The target was an HPr-rel-A system PqqD family protein from Actinomycetes.

Target sequence: MTLRLHAEVCTADTDYGTVLLDQRTGAFWQLNPTAALAVRRLLDGDTAEQAATAMATAFDVGPDDALTDVLELVDQLRAAGLVSP

Starting nanobody sequence: EVQLVESGGGLVQPGGSLRLSCAASGFSFYHRTMYWVRQAPGKGLEWVSEISSGSGTKKYPQSVRGRFTISRDNAKNTLYLQMNSLRPEDTAVYYCAKENPWLENPDDPWSRIVRGQGTLVTVSS

Structure prediction before any mutation:
């Protein structure tokens, strides 16, 4: 799977984590550190499995739970309109 | 894909009972706090019940306490709401919802949950 942000969504890194700014609405969305890592990996071209492996390693999450979490996260980004179809 | 499919709504007389069900998929049901929320005609969303992850600590606002019971079957990925002693003011679309642990819009408190399509409950003579 290939993840892309919507063309009018941009990112910023803060001391507290990653923020997604939706320029269409002016809304911003705070990602937690686990989500921020996974999103960065997916945007860099990782598969869901690769992003899950990175998340499991970095946050000591079980491998099956990590993959389920990455897939859920992508679905939630899509539902919020933050990513391209 | 996250899916939350509510069922069990309908027309019921005051004082009656209904049991709502919600089939959940596409996420780790066991590890998520689940909710029922409702929206009465012309009103905003109202929190109705919450059950924590796992075996589940249950919480209710005063408006439904003692009348509604939330429960979960983690083996079947199913959430329930037993509604007793229904009143006309309980008329609403009832939504199954899960916590969204990943992202939030601080300007929208409802962004912390993901809800389904809803099931209509009408309490009327």
């Amino acid at each position: 799977m290939t993840l892309r942000l919507h063309a009018e969504v941009c990112t910023a890194d803060t001391d507290y984590g990653t923020v997604l700014l939706d320029q269409r609405t002016g809304a911003f969305w705070q990602l937690n550190p686990t989500a921020a890592l996974a999103v960065r990996r997916l945007l860099d071209g990782d598969t869901a499995e690769q992003a899950a492996t990175a998340m499991a390693t970095a946050f000591d999450v079980g491998p099956d739970d990590a993959l389920t979490d990455v897939l859920e996260l992508v679905d939630q980004l899509r539902a919020a309109g933050l990513v391209s179809p | 894909e996250v899916q939350l499919v509510e069922s069990g709504g309908g027309l019921v007389q005051p004082g009656g009972s209904l049991r709502l069900s919600c089939a959940a998929s596409g996420f780790s049901f066991y590890h998520r706090t689940m909710y029922w929320v409702r929206q009465a005609p012309g009103k905003g969303l109202e929190w109705v019940s919450e059950i924590s992850s796992g075996s589940g600590t249950k919480k209710y606002p005063q408006s439904v306490r003692g009348r509604f019971t939330i429960s979960r079957d983690n083996a079947k990925n199913t959430l329930y709401l037993q509604m007793n002693s229904l009143r006309p003011e309980d008329t609403a679309v009832y939504y199954c919802a899960k916590e969204n642990p990943w992202l939030e819009n601080p300007d929208d408190p409802w962004s912390r949950i993901v809800r389904g399509q809803g099931t209509l409950v009408t309490v009327s003579s």

All structures and effects on binding were computed predictions rather than measurements.

## Variant 1: S111M

Binder Ser111, in CDR3, lay against target Trp29. S111M, when placed in the starting design, shifted predicted binding very unfavorably. No reliable bound arrangement was found, possibly because the longer methionine did not fit beside the tryptophan. The starting design remained the parent.

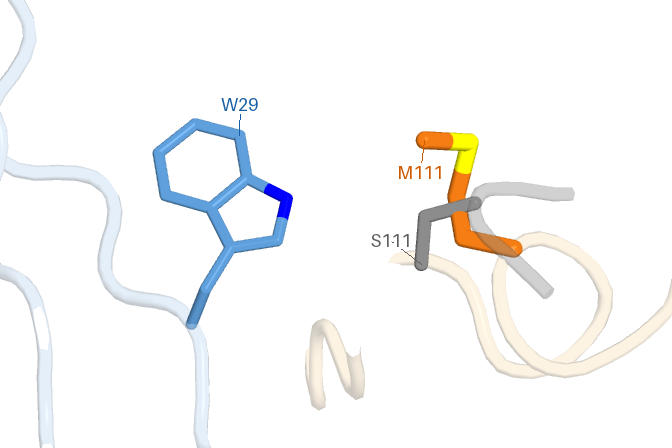
S111M near target Trp29, with the old side chain gray, the new one orange and target residues blue. Dashes in these pictures mark polar contacts in a single prediction; the discussion ignores those that don't recur across predictions.

## Variant 2: E104Y+P106V

In CDR3, Glu104 shared a backbone hydrogen bond with target Gln30, and Pro106 rested on target Phe28. The predictions indicated that E104Y+P106V may well bind more tightly than the parent, and both mutations were carried forward.

Tyr104 kept the backbone bond and also packed against Gln30. Val106 stayed on Phe28 and added a backbone bond to it, plausibly because valine has the amide hydrogen that proline lacks for strand pairing. Binder Trp102 gained contact with target Thr34 and a hydrogen bond to target Glu72, while binder Lys98 lost its packing on Glu72. Neither mutation was tested separately.

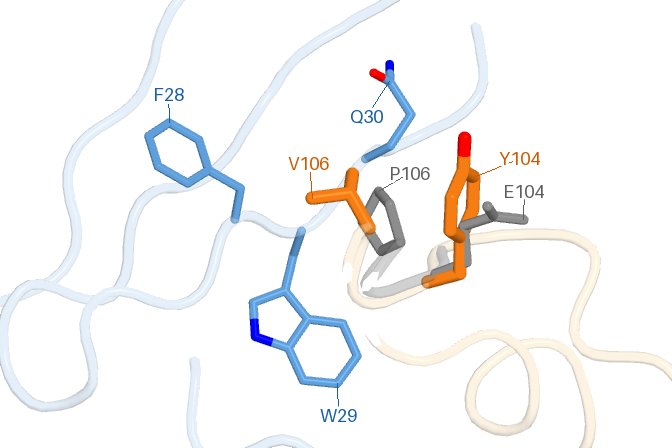
E104Y+P106V with target Phe28, Trp29 and Gln30.

## Variant 3: S28K+P101S

CDR1 Ser28 grazed target Thr68, Asp69 and Glu72, and the backbone of CDR3 Pro101 hydrogen-bonded to target Asn32. Versus the parent, S28K+P101S was predicted to be much the weaker binder. The complex could not be modelled with confidence. Losing proline may have loosened the loop, although the lysine could also have been responsible.

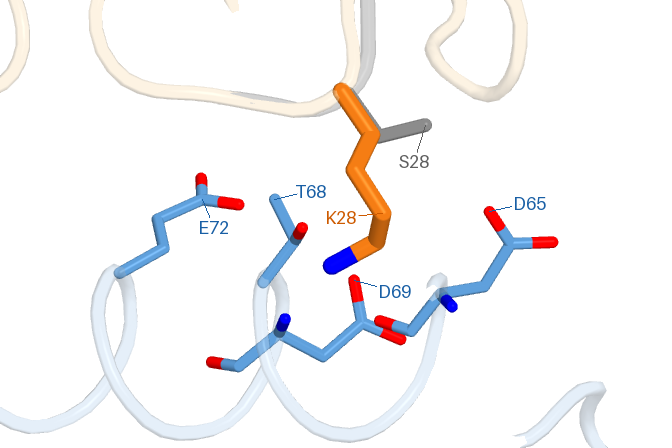
S28K, overlaid on the parent's pose, with target Asp65, Thr68, Asp69 and Glu72.

## Variant 4: N100H+N105Q

Within CDR3, Asn100 lightly touched target Gln76, and Asn105 sat against target Trp29. N100H+N105Q, when introduced into the parent, sharply reduced predicted binding. No dependable pose emerged. Either of the larger side chains may have crowded the loop.

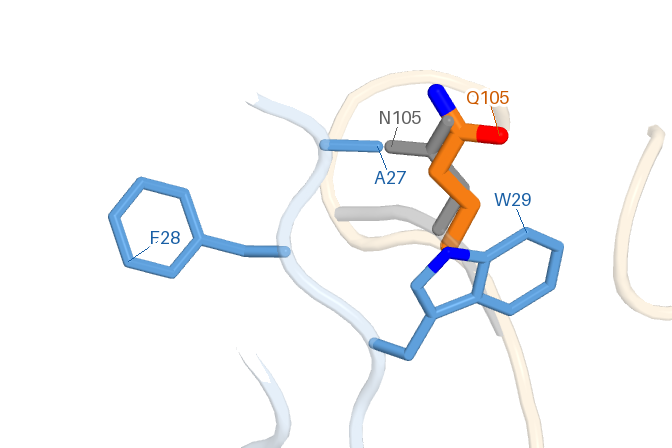
N105Q with target Ala27, Phe28 and Trp29.

## Variant 5: N105V

This mutation changed only Asn105, a CDR3 neighbor of target Trp29. Taken alone, N105V was expected to bind less tightly than the parent. Valine still touched Trp29, and binder Asn100 and Leu103 gained contacts with target Gln76 and Leu31, respectively. However, binder Trp102 lost its Thr34 contact and Glu72 hydrogen bond, suggesting that the branched side chain shifted the loop.

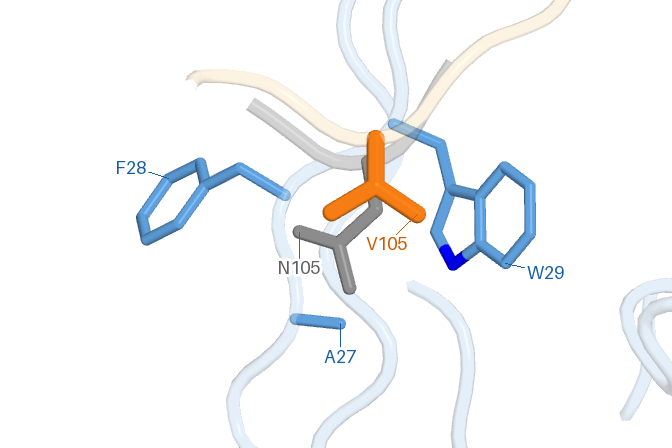
N105V with target Ala27, Phe28 and Trp29.

## Variant 6: L103S

In the parent, CDR3 Leu103 contacted target Trp29 and Gln76. By comparison, L103S was computed to be a far weaker binder. It could not be placed reliably on the target, perhaps because a small, polar serine left the nonpolar surface around Trp29 uncovered.

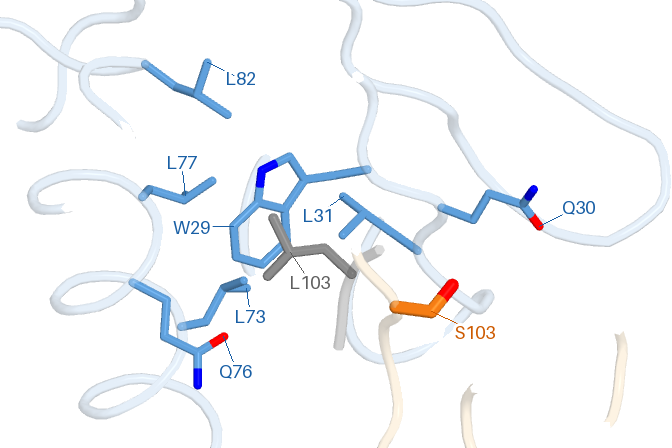
L103S with target residues including Trp29, Leu31 and Gln76.

## Variant 7: Y104T

CDR3 Tyr104 met target Gln30 through both packing and a backbone hydrogen bond. Y104T, when placed in the parent, caused a large unfavorable shift in predicted binding. The pose was left uncertain. Since glutamate had supported the same backbone bond, an aromatic ring seemed unnecessary for it, and threonine's short, branched shape may have been the difficulty.

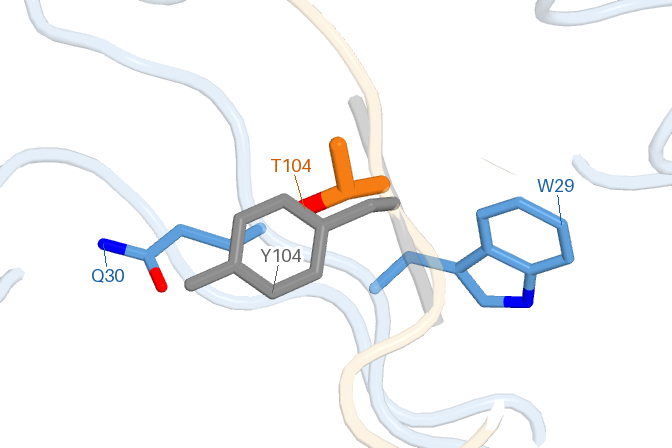
Y104T with target Trp29 and Gln30.

## Variant 8: L103D+Y104H

These adjacent CDR3 residues touched target Trp29 and Gln76 (Leu103) and Gln30 (Tyr104). As modelled, L103D+Y104H may well bind far less tightly than the parent. No trustworthy complex was obtained. Burying a charged aspartate against nonpolar residues was probably costly, though its effect could not be separated from the histidine's.

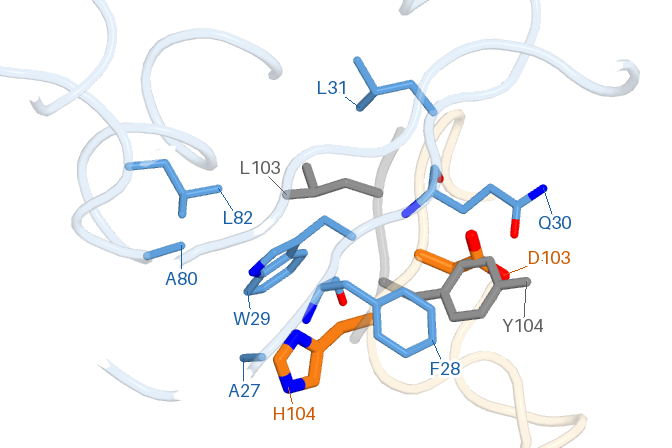
L103D+Y104H with target residues including Trp29, Gln30 and Leu31.

## Variant 9: W102N

CDR3 Trp102 contacted target Thr34, Ala35, Asp69, Glu72, Leu73 and Gln76, with hydrogen bonds to Glu72 and the Asn32 backbone. Versus the parent, W102N was predicted to be the weaker binder.

Asparagine kept only the backbone bond and the Ala35 contact, and added another hydrogen bond to Asn32. Binder His31, Asn100 and Leu103 gained contacts with target Asp65, Gln76 and Leu31, respectively. These apparently did not replace the indole ring's broad coverage of the target helices.

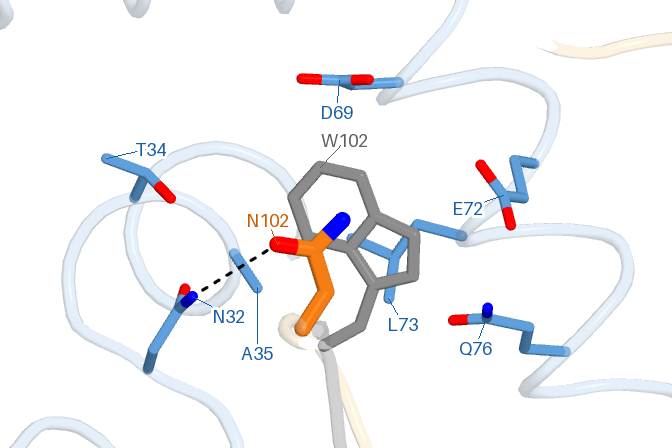
W102N with target residues including Asn32, Ala35, Glu72 and Leu73.

## Variant 10: R32N

Binder Arg32, in CDR1, formed salt bridges with target Asp69 and Glu72. R32N, when introduced into the parent, greatly weakened predicted binding. No bound geometry could be assigned confidently. The short, neutral asparagine presumably offered neither the reach nor the charge to engage this acidic helix face.

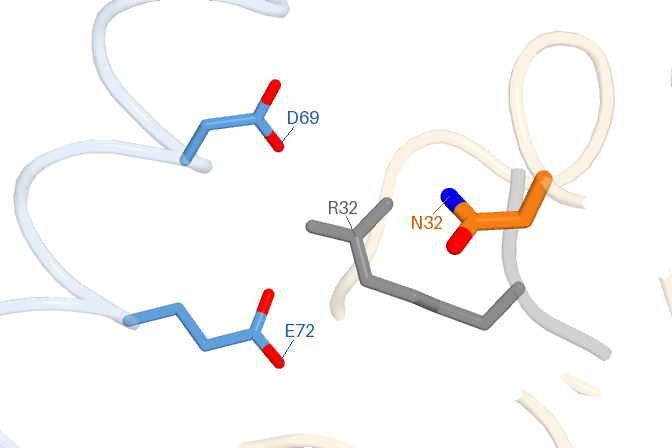
R32N with target Asp69 and Glu72.

## Variant 11: P101L

CDR3 Pro101 used its backbone to hydrogen-bond with target Asn32. Taken alone, P101L was expected to bind much less tightly than the parent. Like the earlier variant containing serine here, it gave no reliable pose. Both results were consistent with the proline ring holding CDR3 in a shape suited to the target.

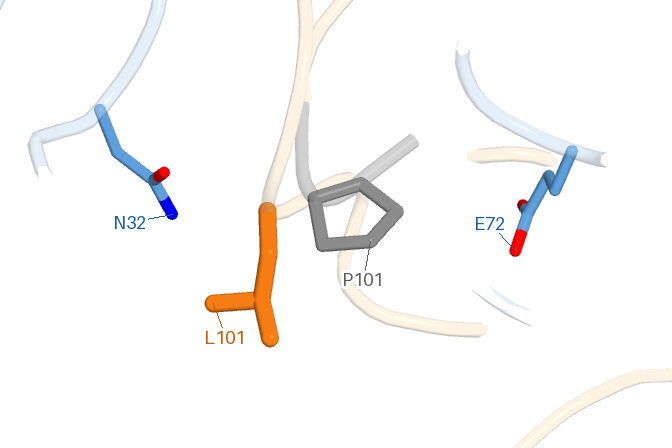
P101L with target Asn32 and Glu72.

## Variant 12: S28Y

CDR1 Ser28 made only marginal contact with target Thr68, Asp69 and Glu72. Against the parent, S28Y was computed to be the weaker binder. Tyrosine reached target Asp65, but binder Trp102 lost its hydrogen bond to Glu72. The bulky ring may have nudged the binder along the helix.

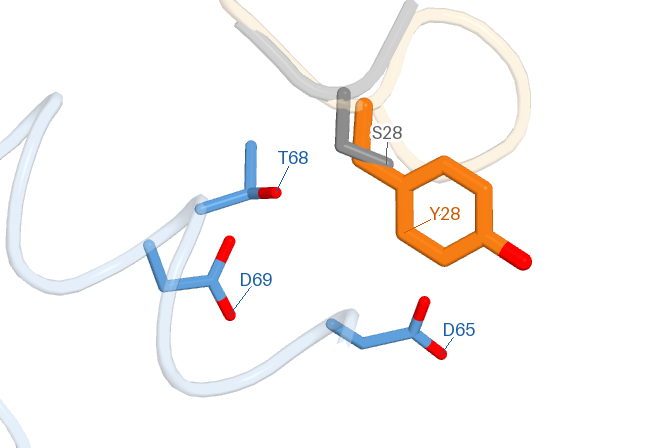
S28Y with target Asp65, Thr68 and Asp69.

## Variant 13: H31R

Binder His31, in CDR1, only brushed target Asp65. H31R, when placed in the parent, shifted predicted binding very favorably and was carried forward.

Arg31 packed against Asp65 and formed salt bridges with both it and target Asp69. Binder Ser28 and Tyr30 also gained hydrogen bonds to Asp65. Arginine is longer than histidine and more consistently positive, which probably let it extend the charge pairing made by binder Arg32 along the acidic helix.

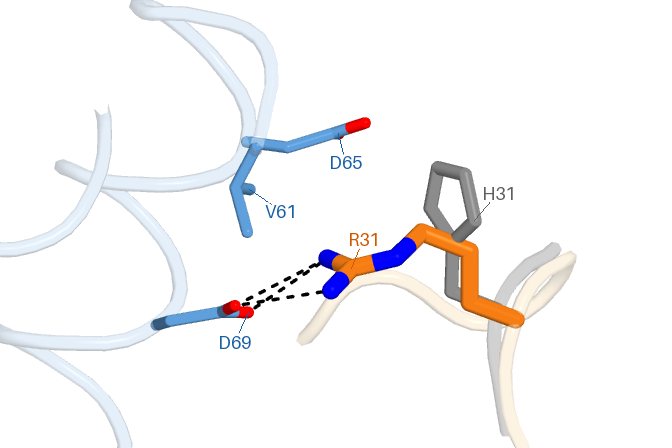
H31R with target Val61, Asp65 and Asp69.

## Variant 14: L103F

In the new parent, CDR3 Leu103 lay against target Trp29 and Leu31. The predictions indicated that L103F may well bind more tightly, and it became the parent.

Phenylalanine retained both contacts and also reached target Leu73, Gln76, Leu77, Ala80 and Leu82, while binder framework residue Val2 gained contact with Gln76. The larger ring appeared to fill a mostly hydrophobic pocket between strand and helix that leucine had only partly occupied.

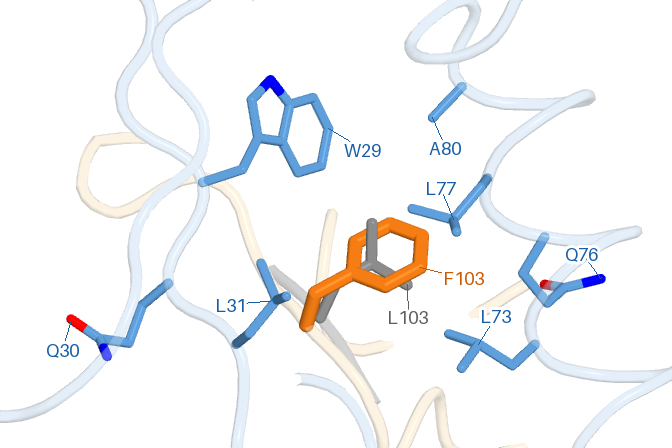
L103F with target residues including Trp29, Leu31, Leu73, Leu77 and Ala80.

## Variant 15: F27N

CDR1 Phe27 rested against target Glu72. Versus the parent, F27N was predicted to be the weaker binder. Asparagine only grazed target Thr68. Although binder Ser28 gained a hydrogen bond to Glu72, binder Trp102 lost its own, and binder Val2 lost its backbone bond to target Asp75 and its Gln76 contact. The phenyl ring may therefore have supported neighboring parts of the interface.

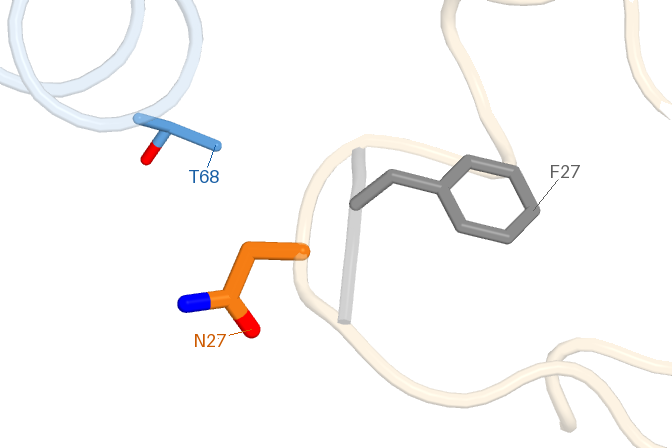
F27N with target Thr68, the parent overlaid on the variant's pose.

## Variant 16: N100Q

CDR3 Asn100 lay just within reach of target Gln76. N100Q, when introduced into the parent, shifted modelled binding unfavorably. Glutamine packed against Gln76, but the hydrogen bond between binder Trp102 and target Glu72 disappeared. The extra length may have disturbed the adjoining loop.

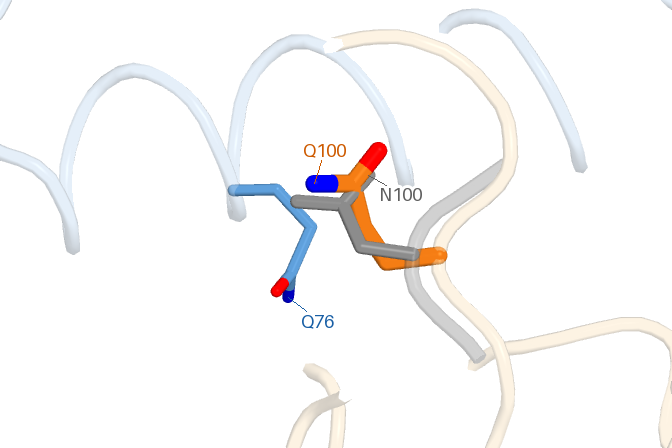
N100Q with target Gln76.

## Variant 17: F103I

CDR3 Phe103 occupied the pocket lined by target Trp29, Leu31, Leu73, Gln76, Leu77, Ala80 and Leu82. Taken alone, F103I was expected to bind less tightly than the parent. Isoleucine reached only Trp29, Leu31 and Leu77, and binder Val2 lost contact with Gln76. As with leucine, hydrophobicity without the ring's size and shape seemed to leave the pocket underfilled.

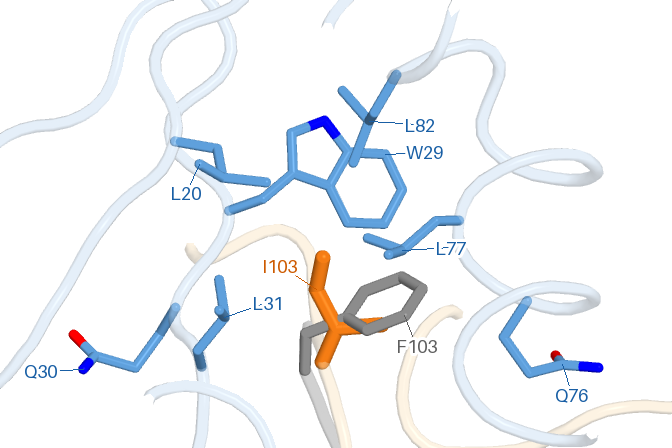
F103I with target residues including Trp29, Leu31, Leu77 and Leu82.

## Best design and target preferences

The best design carried H31R+L103F+Y104 and Val106 from variant 2, making it H31R+L103F+E104Y+P106V. It had a confidently modelled interface and was predicted to bind far better than the starting nanobody.

Final sequence: EVQLVESGGGLVQPGGSLRLSCAASGFSFYRRTMYWVRQAPGKGLEWVSEISSGSGTKKYPQSVRGRFTISRDNAKNTLYLQMNSLRPEDTAVYYCAKENPWFYNVDDPWSRIVRGQGTLVTVSS

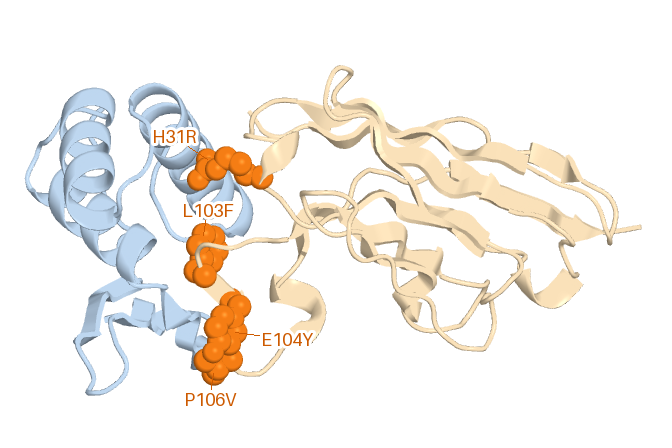
The final complex, with the target pale blue, the binder pale orange and the side chains that differ from the start as orange spheres.

The predictions favored long, positive side chains at binder positions 31 and 32, facing target Asp65, Asp69 and Glu72, with binder Lys98 also pairing with Glu72. They favored aromatic residues at binder positions 27, 102 and 103: phenylalanine against Glu72, tryptophan across the helices, and phenylalanine in the hydrophobic pocket. Binder Tyr104 and Val106, introduced together, were preferred for backbone pairing with the target strand at Gln30 and Phe28.

The predictions argued against removing the charge of binder Arg32, replacing Pro101, placing small polar residues at 27, 102 or 103, and using threonine at 104 or valine at 105. Larger side chains at 28, 100 and 111 also fared worse. Several variants gained a local contact yet lost predicted affinity as contacts elsewhere gave way, so the favored additions were those that left the surrounding interface largely intact.